# Reading the interface of a minibinder against a DinB-like protein

The starting design is an 84-residue minibinder that lays its first and third helices against a largely helical face of a bacterial DinB-like domain-containing protein.

Target sequence: MSTSAFLKNQLDTVGKQLQSVFNEFPDGKWDEKATPVSFSAAETAEHLAECYQAFLVHAEGNDYEWGTYQIEDKSPENLVKTMFDQRSKAAAVAASSDDPKIHNFATDYILLHDAYHVGQIVTLRLTIGDFDPYSLYR

Starting design: MSSNLEFARRFNRVAAGEQYRQVLREFGGQVSREEYERMAEEVFDELLKVFNPEEMSETEFLFFLEMAAQIVFQTVLRELRRRQ

Computed backbone of the complex, before any changes:
């Protein structure tokens, strides 16, 4: 299995976890935070969307300036859709590249970063009381 | 990657970057990044007394990393708040 094929498989695994933690997220809870310093689910979706944009800019050989990616429609539906649309583009670039620097960047700032936020959303949804963690194993 | 423990340390550095942004929001510059990372690493090392990442399946290991990062974060935050 090539390095690109291995990375794609890992990104798909965490991507399914990300889909699961946002699936049927409770109406009215999108702005809830597990702690005062934690991200809400809405904030997490927007943050991830910007991280994927940052990856895309870096993959083109450019520097990214944080705070410059603006999503006008802040509805949770649009934030999540935009997040997954951006992720799909970022994952495709990572999987099609033979550049080890791109693979390392994708590992840290897509794969592992997504995994961190999966755990964050699981914790939030367990606090709400409406999530089955077993769904991450499908 | 040569071991699950080495991968866990890489994951924890990524997690610490996200966590420190939130520490800055609550405590400003009162806690340095290096101090936060040291405290987080100490809590993670305590988890290793109970859990052995090298004996985990791939799925168990990923879930362990995801949950351990949250336990580490909340434990360090509790200690930092106690010091206030």
């Amino acid at each position: 299995m090539s390095t690109s094929a291995f990375l794609k498989n890992q990104l798909d695994t965490v991507g399914k976890q990300l889909q699961s933690v946002f699936n049927e997220f409770p109406d009215g809870k999108w702005d809830e935070k597990a702690t005062p310093v934690s991200f809400s689910a809405a904030e997490t979706a927007e943050h991830l969307a910007e991280c994927y944009q940052a990856f895309l800019v870096h993959a083109e050989g450019n520097d990214y300036e944080w705070g410059t990616y603006q999503i006008e429609d802040k509805s949770p539906e649009n934030l999540v859709k935009t997040m997954f649309d951006q992720r799909s583009k970022a994952a495709a670039v990572a999987a099609s590249s033979d550049d080890p620097k791109i693979h390392n960047f994708a590992t840290d700032y897509i794969l592992l970063h997504d995994a961190y936020h999966v755990g964050q959303i699981v914790t939030l949804r367990l606090t709400i009381g409406d999530f089955d963690p077993y769904s991450l194993y499908r | 990657m040569s071991s699950n423990l080495e991968f866990a340390r890489r994951f924890n550095r990524v997690a610490a970057g996200e966590q420190y942004r939130q520490v800055l929001r609550e405590f400003g510059g009162q806690v340095s990044r290096e101090e936060y990372e040291r405290m987080a690493e100490e809590v993670f090392d305590e988890l290793l007394k109970v859990f052995n990442p090298e004996e985990m399946s791939e799925t168990e290991f990923l879930f362990f990393l995801e949950m351990a990062a949250q336990i580490v974060f909340q434990t360090v935050l509790r200690e930092l708040r106690r010091r206030q």

Binder helix 1 follows the target from N104 to H117, with the binder's F11, A15, E18 and Q19 gathered around target Y116, and then reaches the loop holding target V37 and S38. Helix 3 covers the neighboring surface, including target V14, Q17, V118 and Y137.

All the structures and outcomes here come from prediction, and none has been measured. Each trial makes one or more swaps in the running best, the top-ranked design up to that point.

## 1. What does F7S/R10N/Q19N/R81K do?

It ranks far lower than the starting design. The swaps shrink the binder's F7 beside target L112, shorten Q19 beside target Y116, and remove R10, which forms a salt bridge with target D108. R81, on helix 3, only grazes the target. The model cannot place this variant reliably, and no single swap can be blamed.

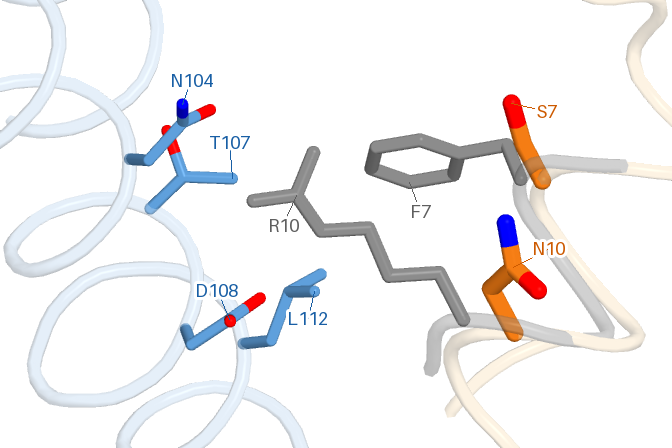
R10N and F7S laid onto the earlier pose, with old side chains in gray, new ones in orange, and target N104, T107, D108 and L112 in blue. Each close-up shows one of several predicted models, with close polar atoms joined by dashes; the discussion ignores those that don't recur across predictions.

## 2. How does R10M fare?

The swap is predicted to destabilize the complex severely. On helix 1, R10 pairs with target D108, hydrogen-bonds to the side chain and backbone of N104, and lies against T107 and L112. Methionine keeps only the L112 contact, and a new hydrogen bond from binder Q70 to the backbone of target Y116 does not compensate. Arginine's charged, hydrogen-bonding tip appears to be what matters.

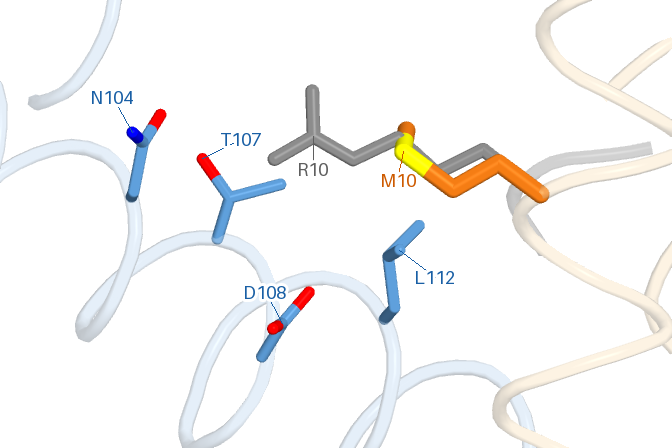
R10M beside target N104, T107, D108 and L112.

## 3. What comes of R10I/Q19I/M67I/F73V?

By the model, this variant is much less likely to bind, and its position is uncertain. Isoleucine cannot supply R10's polar bonds, a plausible cause given trial 2. But branched side chains also replace Q19, M67 (against target G119 and V122) and the marginal F73, so the cost may be shared.

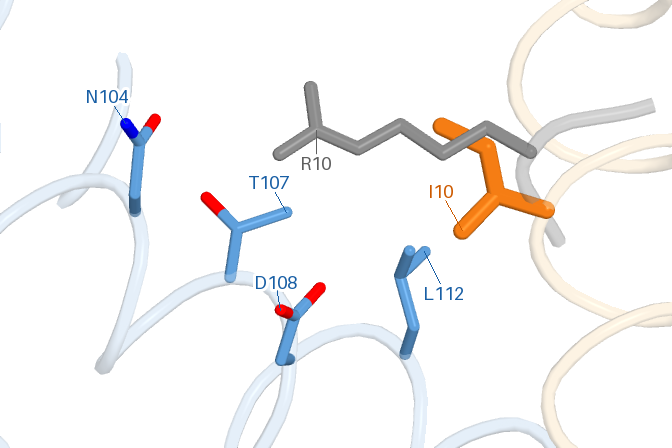
R10I with target N104, T107, D108 and L112.

## 4. What happens with Q19F?

The design ranks far lower. The binder's Q19 rests against target Y116, where a phenylalanine could in principle stack, ring against ring. Instead the model finds no dependable arrangement for the complex. The ring may be too bulky or too nonpolar for the spot, though the contacts do not settle this.

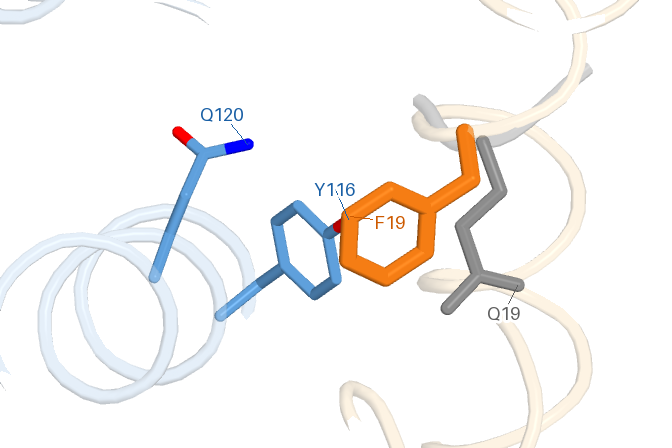
Q19F laid onto the earlier pose, near target Y116 and Q120.

## 5. What is the effect of V14I?

It is predicted to stabilize the complex. The binder's V14 sits on helix 1 against target D108, L112 and H113. Isoleucine keeps those neighbors and also reaches Y109, so its extra carbon probably fills a little spare room while preserving valine's branched shape. This design becomes the running best, and I14 is carried forward.

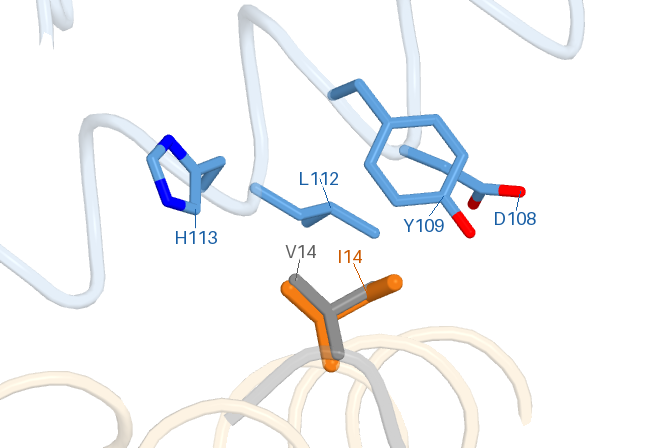
V14I among target D108, Y109, L112 and H113.

## 6. How does the model take E66A?

It predicts the swap to be very damaging. In the running best, E66 on helix 3 hydrogen-bonds to target Q17 and lies along A115 and V118. Alanine offers neither the polar tip nor the same reach, and the binder no longer docks convincingly. Either loss could be responsible.

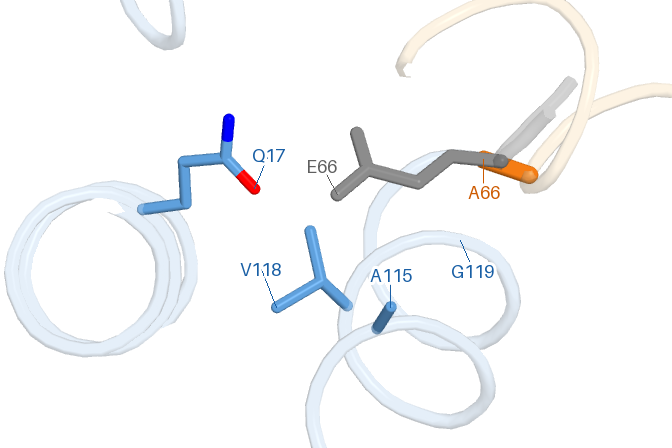
E66A near target Q17, A115, V118 and G119.

## 7. Where does Q22R/L62Q/Q70S/F73M rank?

It falls far below the running best, with no trustworthy pose. The swaps put a charge beside target V37, a polar group against target V14, and a shorter side chain by target G119 and Q120, while F73 has only slight contact to lose. Their separate effects are unknown.

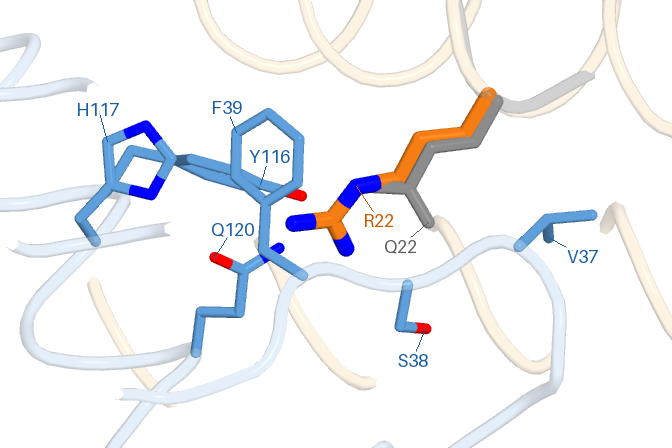
Q22R laid onto the earlier pose, with target V37, S38, F39, Y116, H117 and Q120.

## 8. What does F7Y/Q22R/L62I/E66K bring?

Binding becomes much less likely, by the model, which cannot settle on a placement. E66K reverses the charge of the side chain that bonds to target Q17, making it a reasonable suspect. The added hydroxyl by target L112, the arginine by V37 and the altered branching by V14 could also contribute.

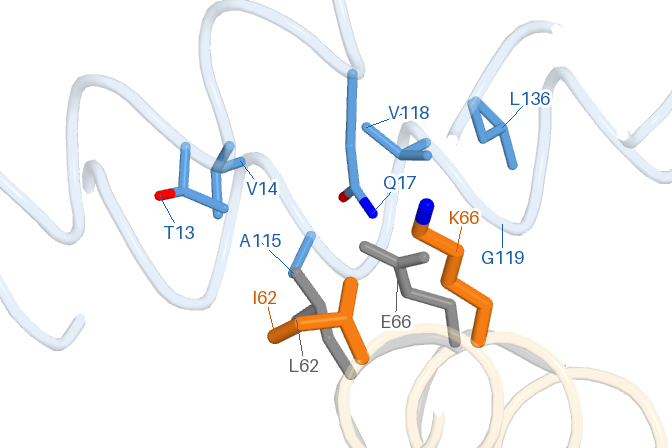
E66K and L62I laid onto the earlier pose, near target T13, V14, Q17, A115, V118, G119 and L136.

## 9. How does F11Y/E18Q/Q19R/F63E turn out?

The set is predicted to be strongly destabilizing. The binder's F11, E18 and Q19 all touch target Y116, and E18 also hydrogen-bonds to H113, so much of one patch changes at once. F63E meanwhile trades a ring for a charge against target L136 and Y137. No reliable complex emerges to show which swap matters most.

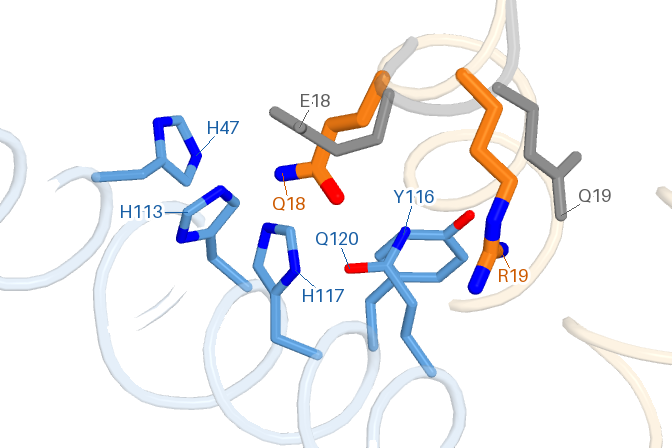
E18Q and Q19R laid onto the earlier pose, with target H47, H113, Y116, H117 and Q120.

## 10. What does E58L do?

It ranks far lower, and the model loses track of where the binder sits. E58, on helix 3, hydrogen-bonds to target Q10 in the starting design but has no lasting target contact in the running best. The contacts therefore do not explain the drop.

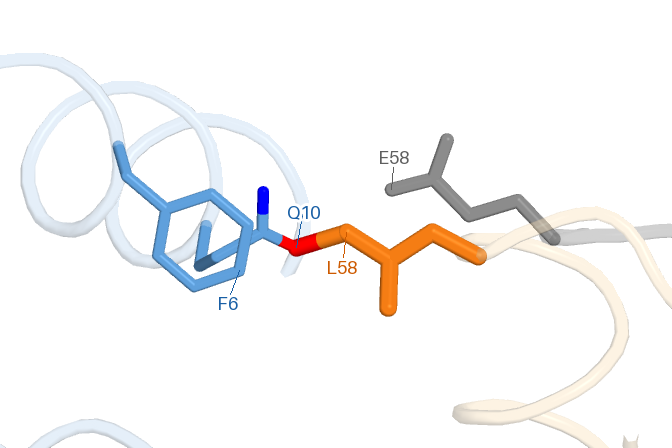
E58L near target F6 and Q10.

## 11. What follows from I14F/L62E/E66Y/Q70K?

The prediction is one of heavy damage, with no clear binding geometry. Rings replace the binder's I14, beside target L112 and H113, and E66, beside target A115 and V118. New charges arrive near target V14 and G119. Crowding and buried charge are both possible causes.

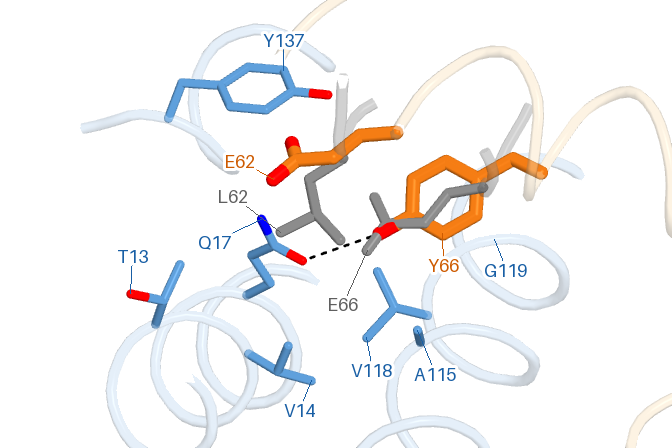
E66Y and L62E with target T13, V14, Q17, A115, V118, G119 and Y137.

## 12. How does R10K/I14M/E26V/E66Y compare?

It ranks far beneath the running best and has no settled pose. Lysine keeps R10's charge near target D108 but lacks arginine's broad hydrogen-bonding group. With I14 and E66 also replaced, along with E26 at the fringe by target V37, this is not a clean test of lysine.

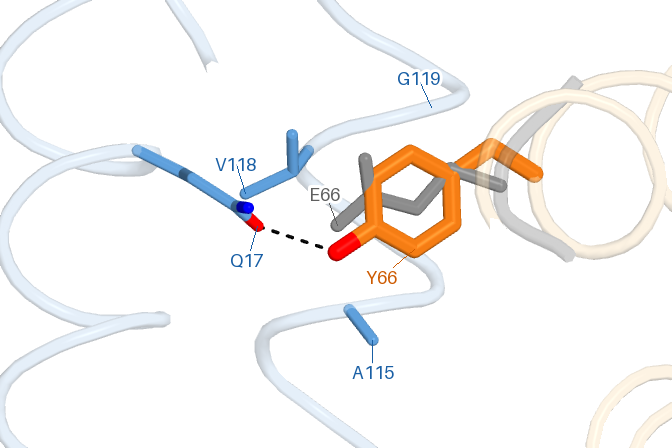
E66Y beside target Q17, A115, V118 and G119.

## 13. What is the result of F7R/F63A/E66R/M67F?

This variant is far less likely to bind, by the model, and cannot be positioned with confidence. It puts a charge by target L112, strips the ring from beside L136 and Y137, reverses the charge facing Q17, and adds a ring near G119 and V122. Any of these might disturb the fit.

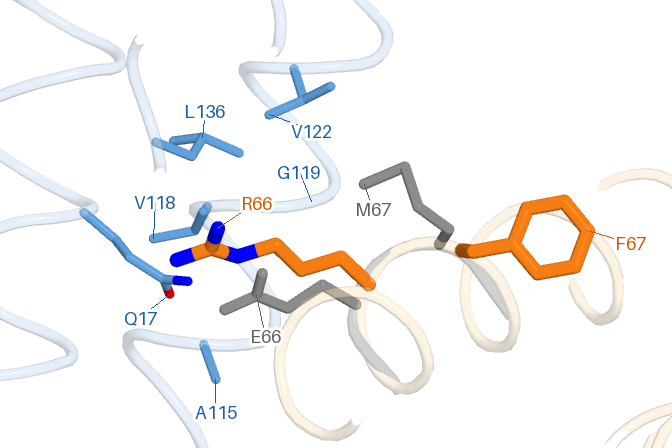
E66R and M67F laid onto the earlier pose, near target Q17, A115, V118, G119, V122 and L136.

## 14. What does F7L change?

The design ranks lower. Where the binder's F7 sits firmly against target L112, leucine only brushes it and T107. Binder R10 loses a hydrogen bond to N104 and its contact with L112, L62 shifts from target Q17 to T13, and R25 comes near the like-charged target K33. In this setting, the smaller side chain seems to let the interface slip.

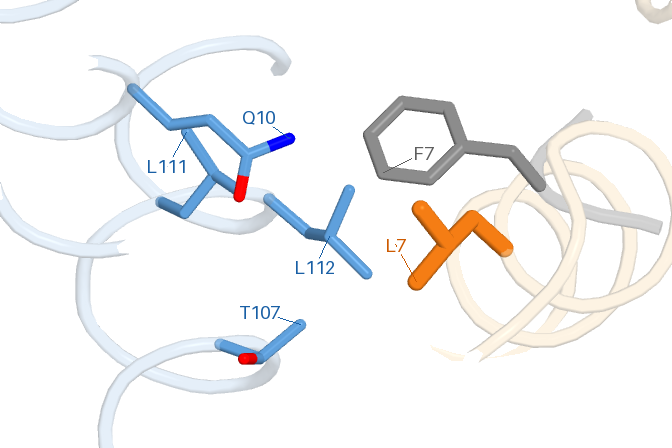
F7L with target Q10, T107, L111 and L112.

## 15. What happens with F7L/E26K/E58L/L62F?

The combination is predicted to be advantageous and becomes the running best, with all its swaps carried forward. On helix 3, L58 now lies against target N9, Q10 and T13, while F62 keeps V14 and trades Q17 for Q10 and L111. On helix 1, L7 sits against target L112, and K26 makes no persistent contact.

Elsewhere, binder E60 picks up target Y137 and Q70 reaches T123, while I14 loses Y109 and H113, and M67 loses G119. F7L and E58L each rank lower alone, so context matters. The larger F62 may help seat L58 in a shared nonpolar patch, but neither L62F nor E26K is tested by itself.

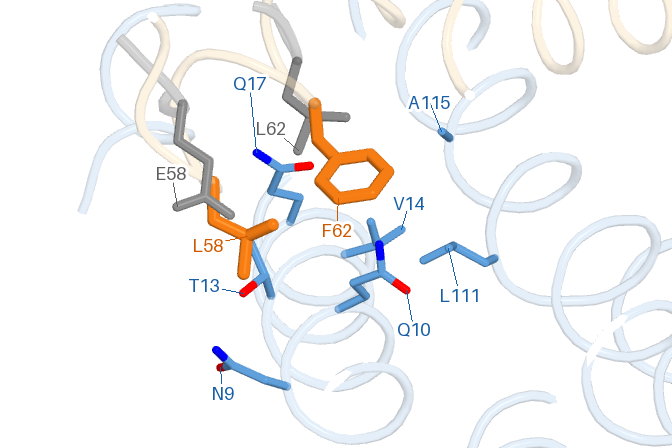
L62F and E58L with target N9, Q10, T13, V14, Q17, L111 and A115.

## 16. How does Q22E fare?

It is predicted to destabilize the complex sharply. In the running best, Q22 on helix 1 touches target V37 and hydrogen-bonds to S38 and Y116. Glutamate holds none of these, and the binder also loses the contacts of R25 with target V37, E60 with Y137, and F63 with P133. The two side chains are similar in size, so the likely problem is the added charge or the lost hydrogen-bond donor.

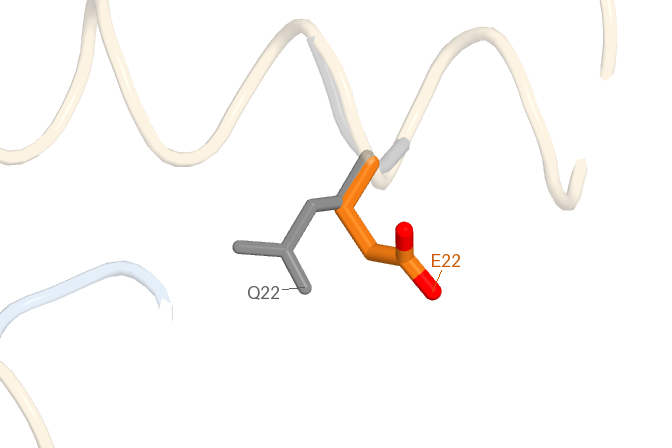
Q22E with the old binder laid onto the new pose, where no target residue is close enough to be drawn.

## What this target wants from a binder

The best design overall comes from trial 15 and carries F7L/V14I/E26K/E58L/L62F. It ranks far higher than the start, and its interface is predicted with confidence.

Final design: MSSNLELARRFNRIAAGEQYRQVLRKFGGQVSREEYERMAEEVFDELLKVFNPEEMSLTEFFFFLEMAAQIVFQTVLRELRRRQ

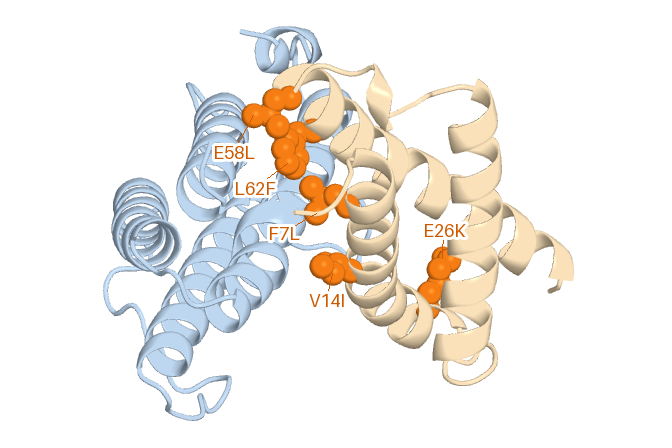
The whole final complex, with the target in pale blue, the binder in pale orange, and side chains that differ from the start as orange spheres.

The predictions favor a set of specific polar anchors. These are arginine at binder position 10 for target D108 and N104, glutamine at 19 beside Y116, glutamine at 22 for S38 and Y116, and glutamate at 66 along A115 and V118. The single swap tried at each ranks far lower.

Around them, the model favors nonpolar side chains that fit closely. Isoleucine beats valine at binder position 14, by target L112. L58 and F62 cover the target's Q10 region, though they are supported only as a package with L7 and K26. The binder's F11, E18, F63, M67 and Q70 also line the interface, but are never tested individually.

The predictions argue against giving up the anchors' polar groups, putting phenylalanine at 19 or an acid at 22, and introducing leucine at 7 or 58 on its own.